Shaping a minibinder against an actinomycete tyrosine phosphatase

The target is a protein-tyrosine-phosphatase from Actinomycetes, a member of the enzyme class that removes phosphate from tyrosine residues.

Target sequence, possibly one domain of the protein: MAVVGELHVSFVCTGNICRSPMAEKIFAMHLSRAGLADRVRVSSAGTGAWHVGDDADTRTTATLRKYGYTTGHIAAALGADHRDADLLIALDTSHERELARLGVPSDRRRLLRSFHPAADGPDVPDPYYGDTADFELVRDQIEAAMPGLLDWVRDALGLPAQPPDPLLDRRI

Starting minibinder, 74 residues long: MSERQLREMVEDMEEAAAHVDESAASPEEREFIARFLRKARENIGGVTDEEVERAIRYFEKHYKDPNFKPPIFA

Modelled complex:
């Protein structure tokens, strides 16, 4: 895997099989479409090690395929490489709390939904015990955060802002 | 979450209970989890999201079997 030189962004959820792998793949596609894939390394990890070595949940993979994102993920536990990322993005408040407990400074950790100003709550709920609609909601909530996250990336790289994205106004 | 989804999660928590080191838990934590599981069995509609989150953290904190992969940690 080529290490891209300027920024590392890492998504964090509990098991690294449902939410954070989906976020990783969605963000990677947005970076590619923005011409930023060579400047930003993306990873994801779980706060626990229970699923290390497992593929992503088959429903996460199915959702990714349905919307044309890249697939292929092996679950990892949060390690030093992830903790040293320029930005760690927590899928929910429990994940952010765990990052704080591990000593990640507040200026390097953010809730995913903080990048979506119109979000109706702080968390992307765990879809594991849900149905297809719950995985679709996770996808939609991640997508709604992408314009704000890309703005953050552009600012960190010293690049000009992009025109406003209508997804920033969705209340989901 | 629906009551069906919550019921499935609670069943997985009850299975996970065999893999928790209860001696490491404080009396407050043990009292909470006992009340939570009893409430879930008797009145699942009254279980709040906050209680579910706290129960998950109890299992995450005190889980002692690295080779069992309970789905509650997804």
């Amino acid at each position: 895997m080529a290490v891209v030189g300027e920024l590392h962004v890492s998504f964090v959820c509990t098991g690294n099989i449902c939410r954070s792998p989906m976020a990783e793949k969605i963000f990677a596609m947005h970076l590619s479409r923005a011409g930023l894939a060579d400047r930003v390394r993306v990873s994801s990890a779980g706060t626990g090690a229970w699923h290390v070595g497992d593929d992503a949940d088959t429903r996460t993979t199915a959702t990714l395929r349905k919307y044309g994102y890249t697939t292929g993920h092996i679950a990892a536990a949060l390690g030093a490489d992830h903790r040293d990322a320029d930005l760690l993005i927590a899928l929910d408040t429990s994940h952010e709390r765990e990052l704080a407990r591990l000593g990640v400074p507040s200026d390097r950790r953010r809730l995913l939904r903080s990048f979506h100003p119109a979000a109706d709550g702080p968390d992307v709920p765990d879809p594991y015990y849900g149905d297809t609609a719950d995985f679709e909601l996770v996808r939609d909530q991640i997508e709604a955060a992408m314009p704000g996250l890309l703005d953050w990336v552009r600012d960190a790289l010293g690049l000009p802002a992009q025109p406003p994205d209508p997804l920033l106004d969705r209340r989901i | 979450m629906s009551e069906r989804q919550l019921r499935e999660m609670v069943e997985d928590m009850e299975e996970a209970a065999a893999h928790v080191d209860e001696s490491a838990a404080s009396p407050e934590e043990r009292e909470f989890i006992a009340r939570f599981l009893r409430k879930a069995r008797e009145n699942i509609g009254g279980v709040t999201d906050e209680e579910v989150e706290r129960a998950i953290r109890y299992f995450e904190k005190h889980y002692k079997d690295p080779n069992f992969k309970p789905p509650i940690f997804a």

The site is made mostly of target loops: the stretch from Cys13 to Arg19, a loop carrying Trp50, His51 and Asp54, and another carrying Tyr128 and Tyr129. Ser94, Arg97 and Asp134 lie in nearby helices. The starting binder lays helix 1 against Tyr129, brings helix 3 toward Trp50 and Arg97, and runs its C-terminal tail past the aromatic rings to Gly15.

Every structure and outcome here is a computed prediction, with no measured affinity behind it. Each step makes one or more swaps in the current lead, the best design so far, and is compared with it. Swapped residues always belong to the binder.

Step 1. Arg4→Tyr, Arg57→Gln and Phe73→Tyr together rank worse than the starting design. Originally, Arg4 in helix 1 forms a salt bridge with target Asp131, Arg57 in helix 3 sits near the like charge of target Arg97, and Phe73 in the tail rests against target Trp50. The variant cannot be placed reliably, so its contacts are unknown. Losing the bridge or adding a hydroxyl at position 73 might outweigh any relief of charge repulsion.

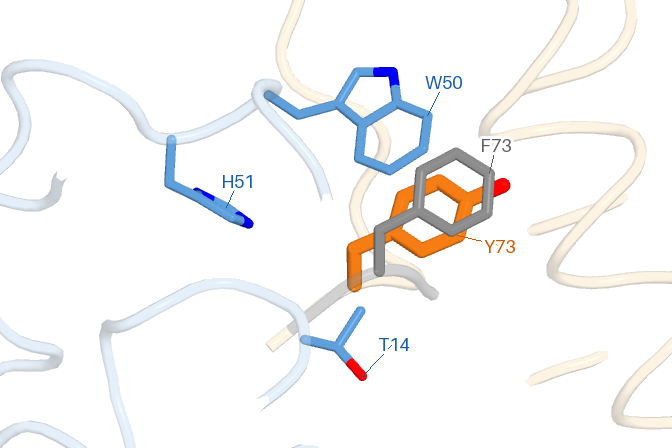
Phe73→Tyr near target Thr14, Trp50 and His51, with the old side chain in gray, the new one in orange and target residues in blue. Dashes in these pictures mark polar contacts in a single prediction; a bond that most other predictions lack is treated as absent in the text.

Step 2. With Glu53→Tyr and Phe73→Tyr, predicted affinity falls. Glu53, in helix 3, has no regular partner on the target, whereas Phe73 touches Trp50 and hydrogen bonds to Gly15 through its backbone. Again the model finds no dependable binding arrangement. Tyr73 is common to both setbacks, which makes it a suspect, but it is never tested alone.

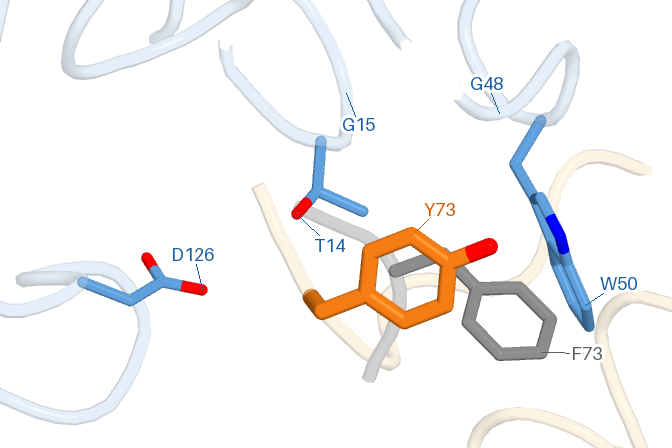
Phe73→Tyr, shown with target Thr14, Gly15, Trp50 and Asp126.

Step 3. Glu53→Thr scores about level with the current lead and is not kept. Neither the acid nor the smaller, neutral threonine holds a lasting contact with the target, so this part of helix 3 appears to contribute little directly.

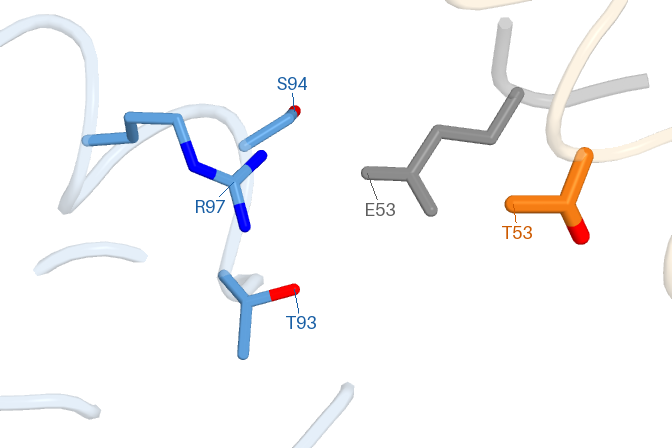
Glu53→Thr, with target Thr93, Ser94 and Arg97.

Step 4. Gln5→Lys leaves predicted affinity essentially unchanged. In helix 1, lysine keeps the glutamine's contacts with target Tyr129 and Gly130 and adds a salt bridge to Asp134. Such a bridge may only just repay the cost of shedding water and restraining a flexible side chain. Gln5 stays.

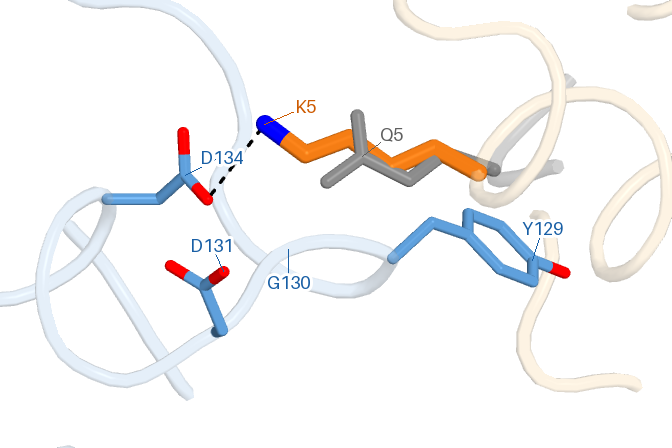
Gln5→Lys beside target Tyr129, Gly130, Asp131 and Asp134.

Step 5. Phe73→Leu scores above the starting design and gives a new lead. Leucine still lies against target Trp50, although the backbone hydrogen bond to Gly15 disappears. Elsewhere in the tail, Pro70 takes over from Lys69 against Trp50 and makes a backbone hydrogen bond to target His51. The smaller hydrophobic side chain probably lets the tail settle more comfortably along this loop.

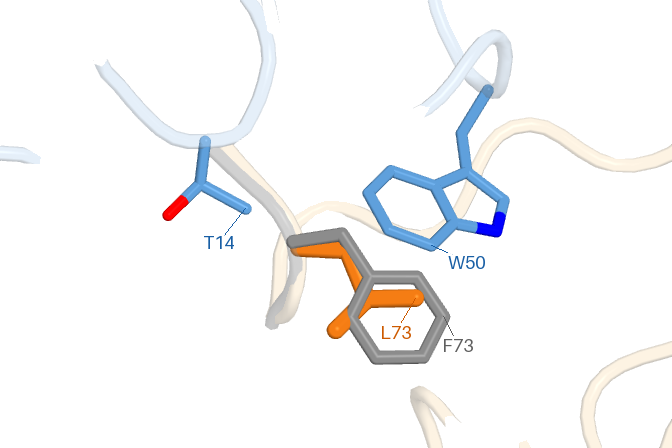
Phe73→Leu next to target Thr14 and Trp50.

Step 6. Predicted affinity rises with Ser23→Gly and Arg57→Glu, and both are carried forward. Position 23, in a binder loop, has no consistent target contact before or after. Arg57 has none in the preceding lead either, but Glu57 forms a salt bridge with target Arg97, and binder Glu60 regains a contact with Trp50 that had lapsed. Pairing opposite charges is the more obvious explanation, though the glycine may also contribute.

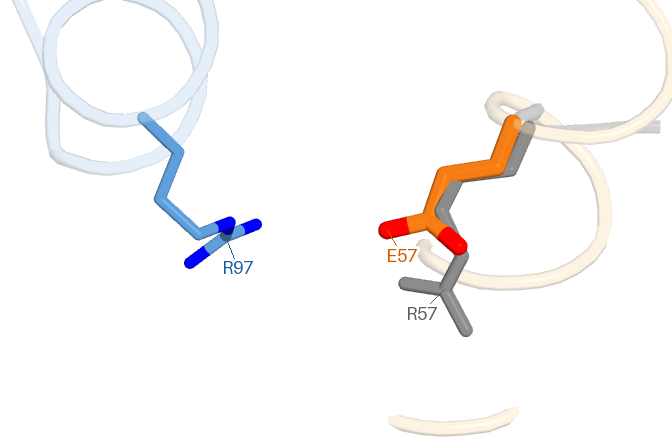
Arg57→Glu with target Arg97.

Step 7. The combination of Met9→Val, Glu60→Met and Pro71→Ile ranks far worse. In the current lead, these residues touch the target's Tyr129, Trp50 and Tyr128, respectively. No trustworthy pose emerges for the variant. Valine has less reach than methionine and suits a helix less well, while removing proline loosens the tail, but the three swaps cannot be judged separately.

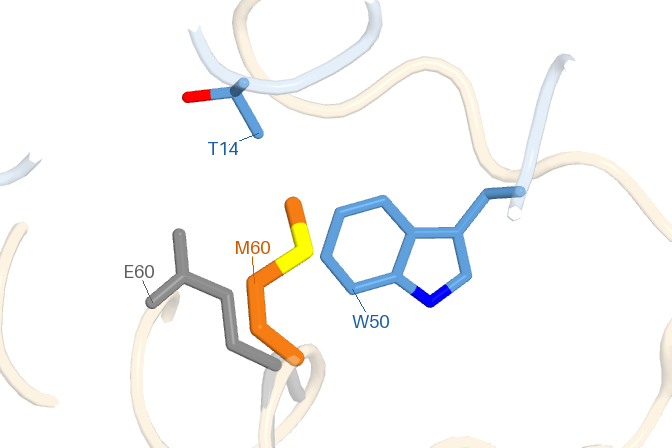
Glu60→Met near target Thr14 and Trp50, with the variant laid onto the earlier design's pose.

Step 8. Gln5→Arg, Pro71→Leu and Ala74→Val send predicted affinity sharply down. Before the swaps, Gln5 meets target Tyr129 and Pro71 meets Tyr128. Ala74, the binder's last residue, nestles against Ile17 and Tyr128 and makes a backbone hydrogen bond with Gly15. The variant's placement is too uncertain to show what survives. Replacing Pro71 is a feature shared with step 7, though that does not establish the cause.

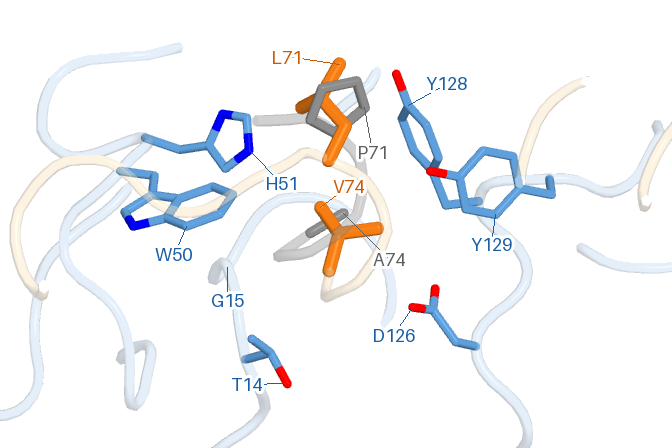
Ala74→Val and Pro71→Leu among target Gly15, Trp50, His51, Tyr128 and Tyr129.

Step 9. On its own, Pro71→Arg ranks worse. Arginine still touches target Tyr128, so the contacts do not account for the decline. Proline restricts the backbone and offers a compact surface to an aromatic ring. A loss of that rigidity would fit this result as well as those for the isoleucine and leucine variants.

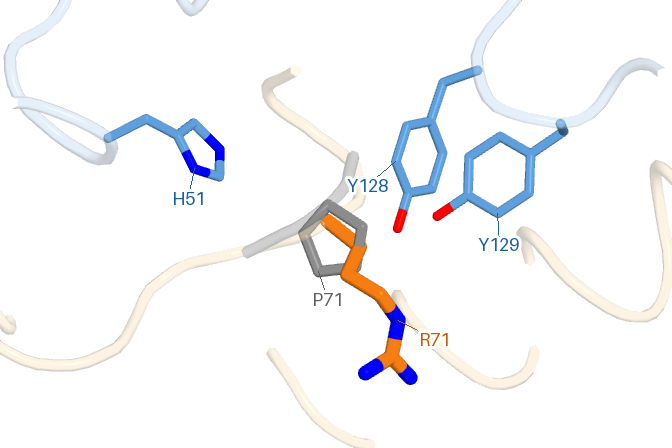
Pro71→Arg with target His51, Tyr128 and Tyr129.

Step 10. Glu8→Tyr scores far below the current lead. Both side chains lie against target Tyr129 from helix 1, and the contacts leave the large drop unexplained. The acid may suit this spot better in shape or charge. In any case, putting one aromatic ring beside another does not guarantee a gain.

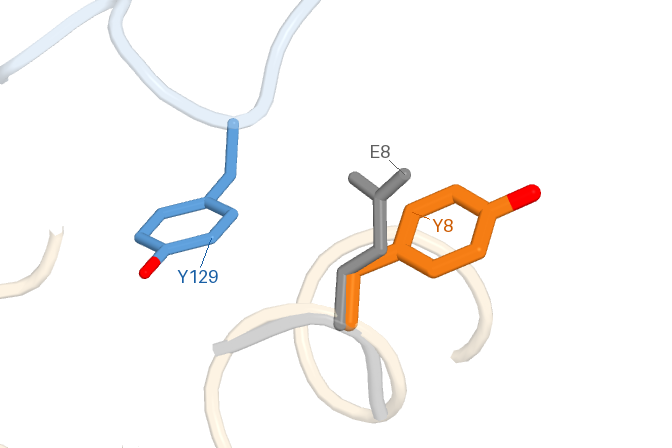
Glu8→Tyr beside target Tyr129.

Step 11. Predicted affinity falls steeply with Glu57→Tyr and Ala74→Glu. Tyrosine cannot supply the charge that Glu57 pairs with target Arg97, and glutamate brings a longer, charged side chain to where alanine fits against Ile17 and Tyr128. Either could be harmful, and the model offers no reliable complex to tell them apart.

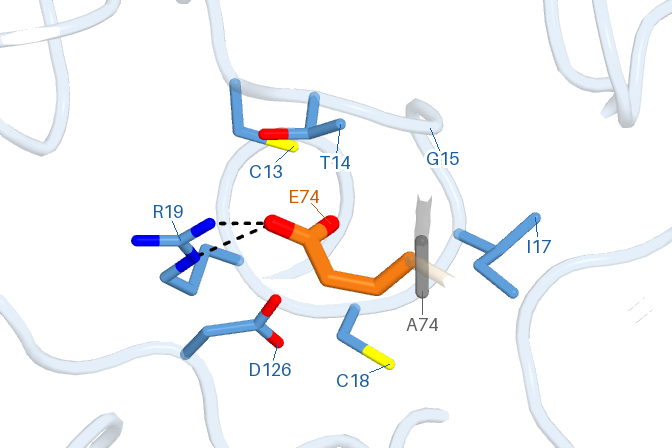
Ala74→Glu near target Cys13, Gly15, Ile17, Cys18, Arg19 and Asp126.

Step 12. Ala74→Trp, made alone, ranks far worse. Alanine sits between target Ile17 and Tyr128 with its backbone bonded to Gly15, whereas the tryptophan variant has no convincing fit to the target. The bulky indole probably exceeds the space available at the tip of the tail.

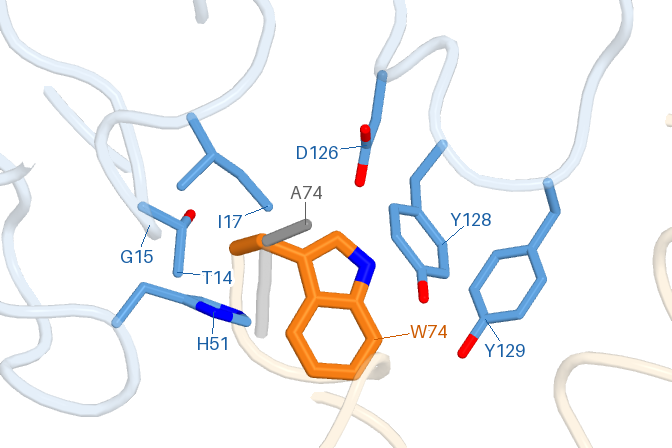
Ala74→Trp amid target Gly15, Ile17, His51, Asp126 and Tyr128.

Step 13. Asp12→Val with Pro70→His scores well below the current lead, a large drop. Asp12 in helix 1 both touches and hydrogen bonds to target Tyr129, while Pro70 rests on Trp50 and bonds to His51 through its backbone. Valine has no side-chain oxygen for hydrogen bonding, and histidine lacks proline's rigidity. With the variant's pose unresolved, either or both may be responsible.

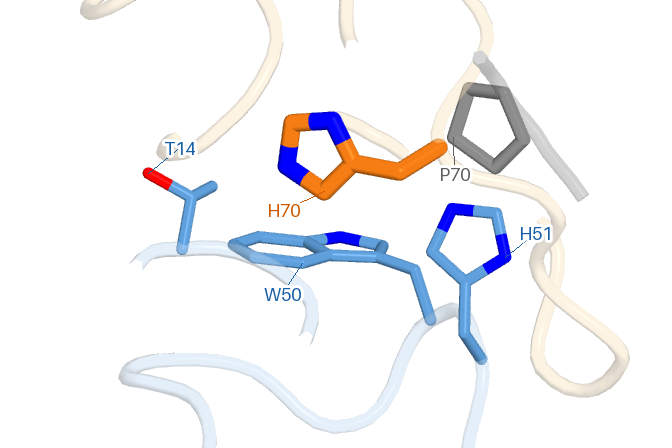
Pro70→His near target Thr14, Trp50 and His51, with the variant overlaid on the earlier design's pose.

Step 14. Pairing Gln5→Lys with Ile72→Ala lowers predicted affinity greatly. Gln5 and Ile72 both contact target Tyr129, and Ile72 adds a backbone hydrogen bond to it. The variant does not settle into a credible pose. Because Lys5 is neutral in step 4, albeit in an earlier lead, suspicion falls on trimming the isoleucine, which removes hydrophobic surface beside the tyrosine.

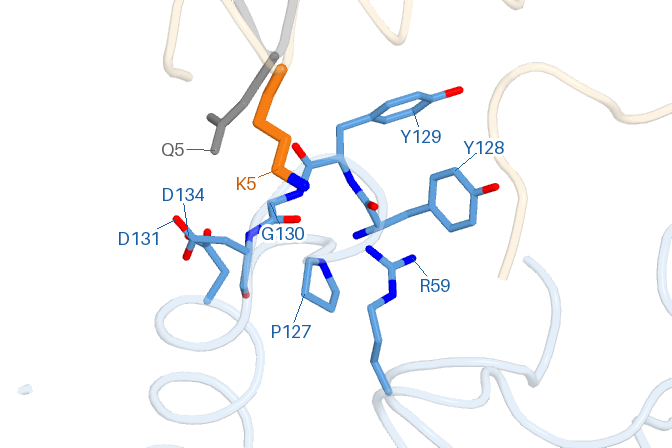
Gln5→Lys with target Tyr128, Tyr129, Gly130, Asp131 and Asp134, the variant laid onto the earlier design's pose.

Step 15. A variant with Gln5→Phe, Glu60→Asp and Lys69→Glu ranks far worse. In the current lead, Gln5 touches target Tyr129, Glu60 touches Trp50, and Lys69 in the tail forms a salt bridge with Asp54. The new contacts cannot be determined. Reversing the charge at position 69 would set acid against acid, a plausible cause, although the other two swaps also alter interface residues.

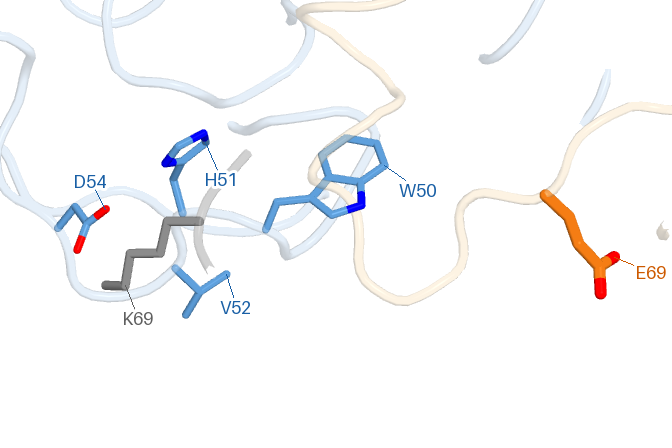
Lys69→Glu near target Trp50, His51, Val52 and Asp54, with the variant superposed on the earlier design's pose.

Step 16. Glu8→Arg and Leu73→Phe score below the current lead. Arg8 keeps the contact with target Tyr129, Phe73 keeps the one with Trp50, and binder Lys69 returns to Trp50. No contact is lost to explain the result. It agrees with the preference for leucine in step 5 and for glutamate in step 10, without isolating either.

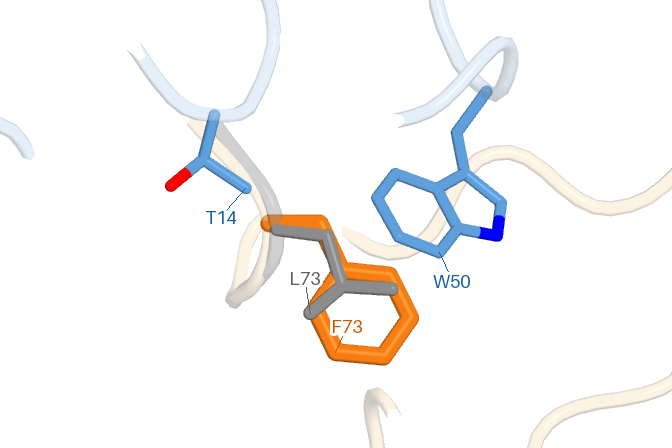
Leu73→Phe next to target Thr14 and Trp50.

Step 17. Tyr63→Leu raises predicted affinity and joins the current lead. Tyr63, in the loop after helix 3, leans on target Trp50, while leucine has no persistent target contact. Meanwhile, binder Leu73 gains a backbone hydrogen bond to His51. Removing the large ring may give the tail room to seat better, so giving up a contact can pay.

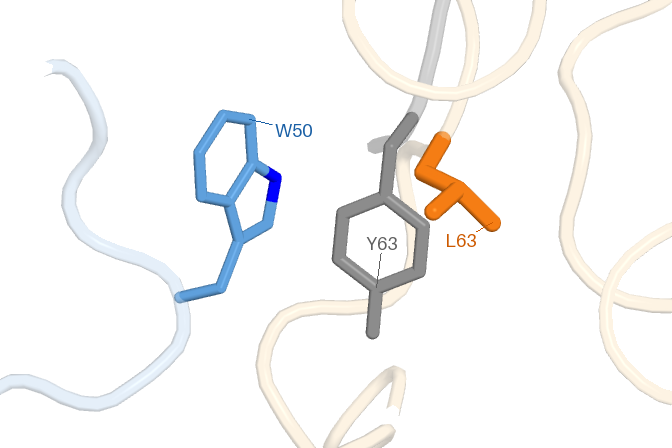
Tyr63→Leu with target Trp50.

Step 18. Glu60→Lys, Phe68→Tyr and Ala74→Val rank better together, and all three are kept. Position 60 trades its contact with target Trp50 for a hydrogen bond to Ser94. Tyr68 just grazes Trp50, where Phe68 had no regular contact. Val74 retains alanine's contacts with Gly15, Ile17 and Tyr128 and also reaches Cys18 and His51. Binder Leu63 gains a backbone hydrogen bond to Trp50, while Ile72 loses its bond to Tyr129. Valine plausibly fills the space more fully, but no swap can claim the gain alone. Its presence here does suggest that the drop in step 8 owes more to the accompanying swaps.

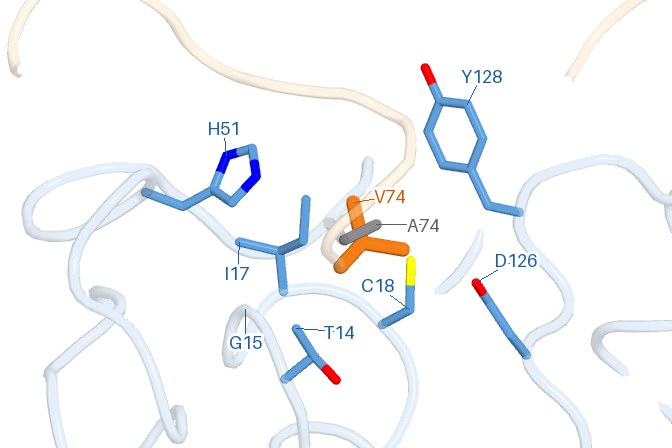
Ala74→Val among target Gly15, Ile17, Cys18, His51 and Tyr128.

The design from step 18 is the best overall. It ranks far better than the start and has a confidently predicted interface, carrying Ser23→Gly, Arg57→Glu, Glu60→Lys, Tyr63→Leu, Phe68→Tyr, Phe73→Leu and Ala74→Val.

Final sequence: MSERQLREMVEDMEEAAAHVDEGAASPEEREFIARFLRKARENIGGVTDEEVERAIEYFKKHLKDPNYKPPILV

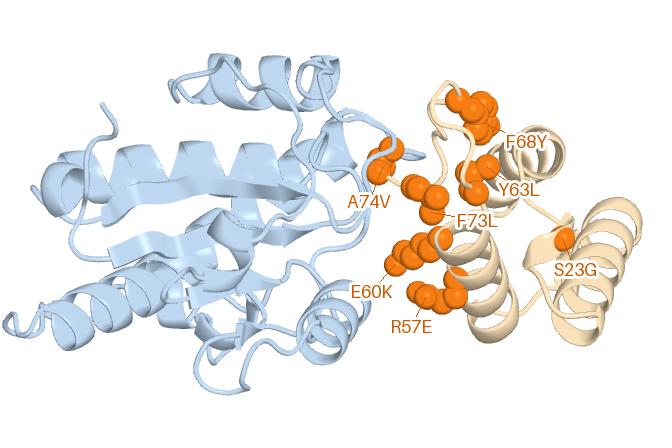
The whole final complex, with the target in pale blue, the binder in pale orange and side chains that differ from the start as orange spheres.

For this target, the predictions favor a binder that surrounds Tyr129 and lays a compact, largely hydrophobic tail along Trp50, His51 and Tyr128. The target's Tyr129 is held by Gln5, Glu8, Met9 and the hydrogen-bonding Asp12 of helix 1, with the tail's Ile72 adding hydrophobic surface. The rest of the tail does best with a positive Lys69 facing target Asp54, rigid prolines at 70 and 71, leucine at 73 and a small hydrophobic residue, valine or alanine, at 74.

Outside the tail, leucine is preferred to tyrosine at 63. Glu57 and the hydrogen-bond donor Lys60 have weaker support, since each arrives with other swaps and the bridge from Glu57 to target Arg97 is not a steady feature of the final model.

The clearest things to avoid are tryptophan at 74, tyrosine at 8, arginine at 71 and phenylalanine in place of Leu73. Combined swaps also caution against tyrosine at 73, acids at 69 or 74, shortening Ile72, and replacing Asp12 or Pro70. Overall, the predictions favor side chains that fit closely around the target's aromatic rings over ones that add bulk.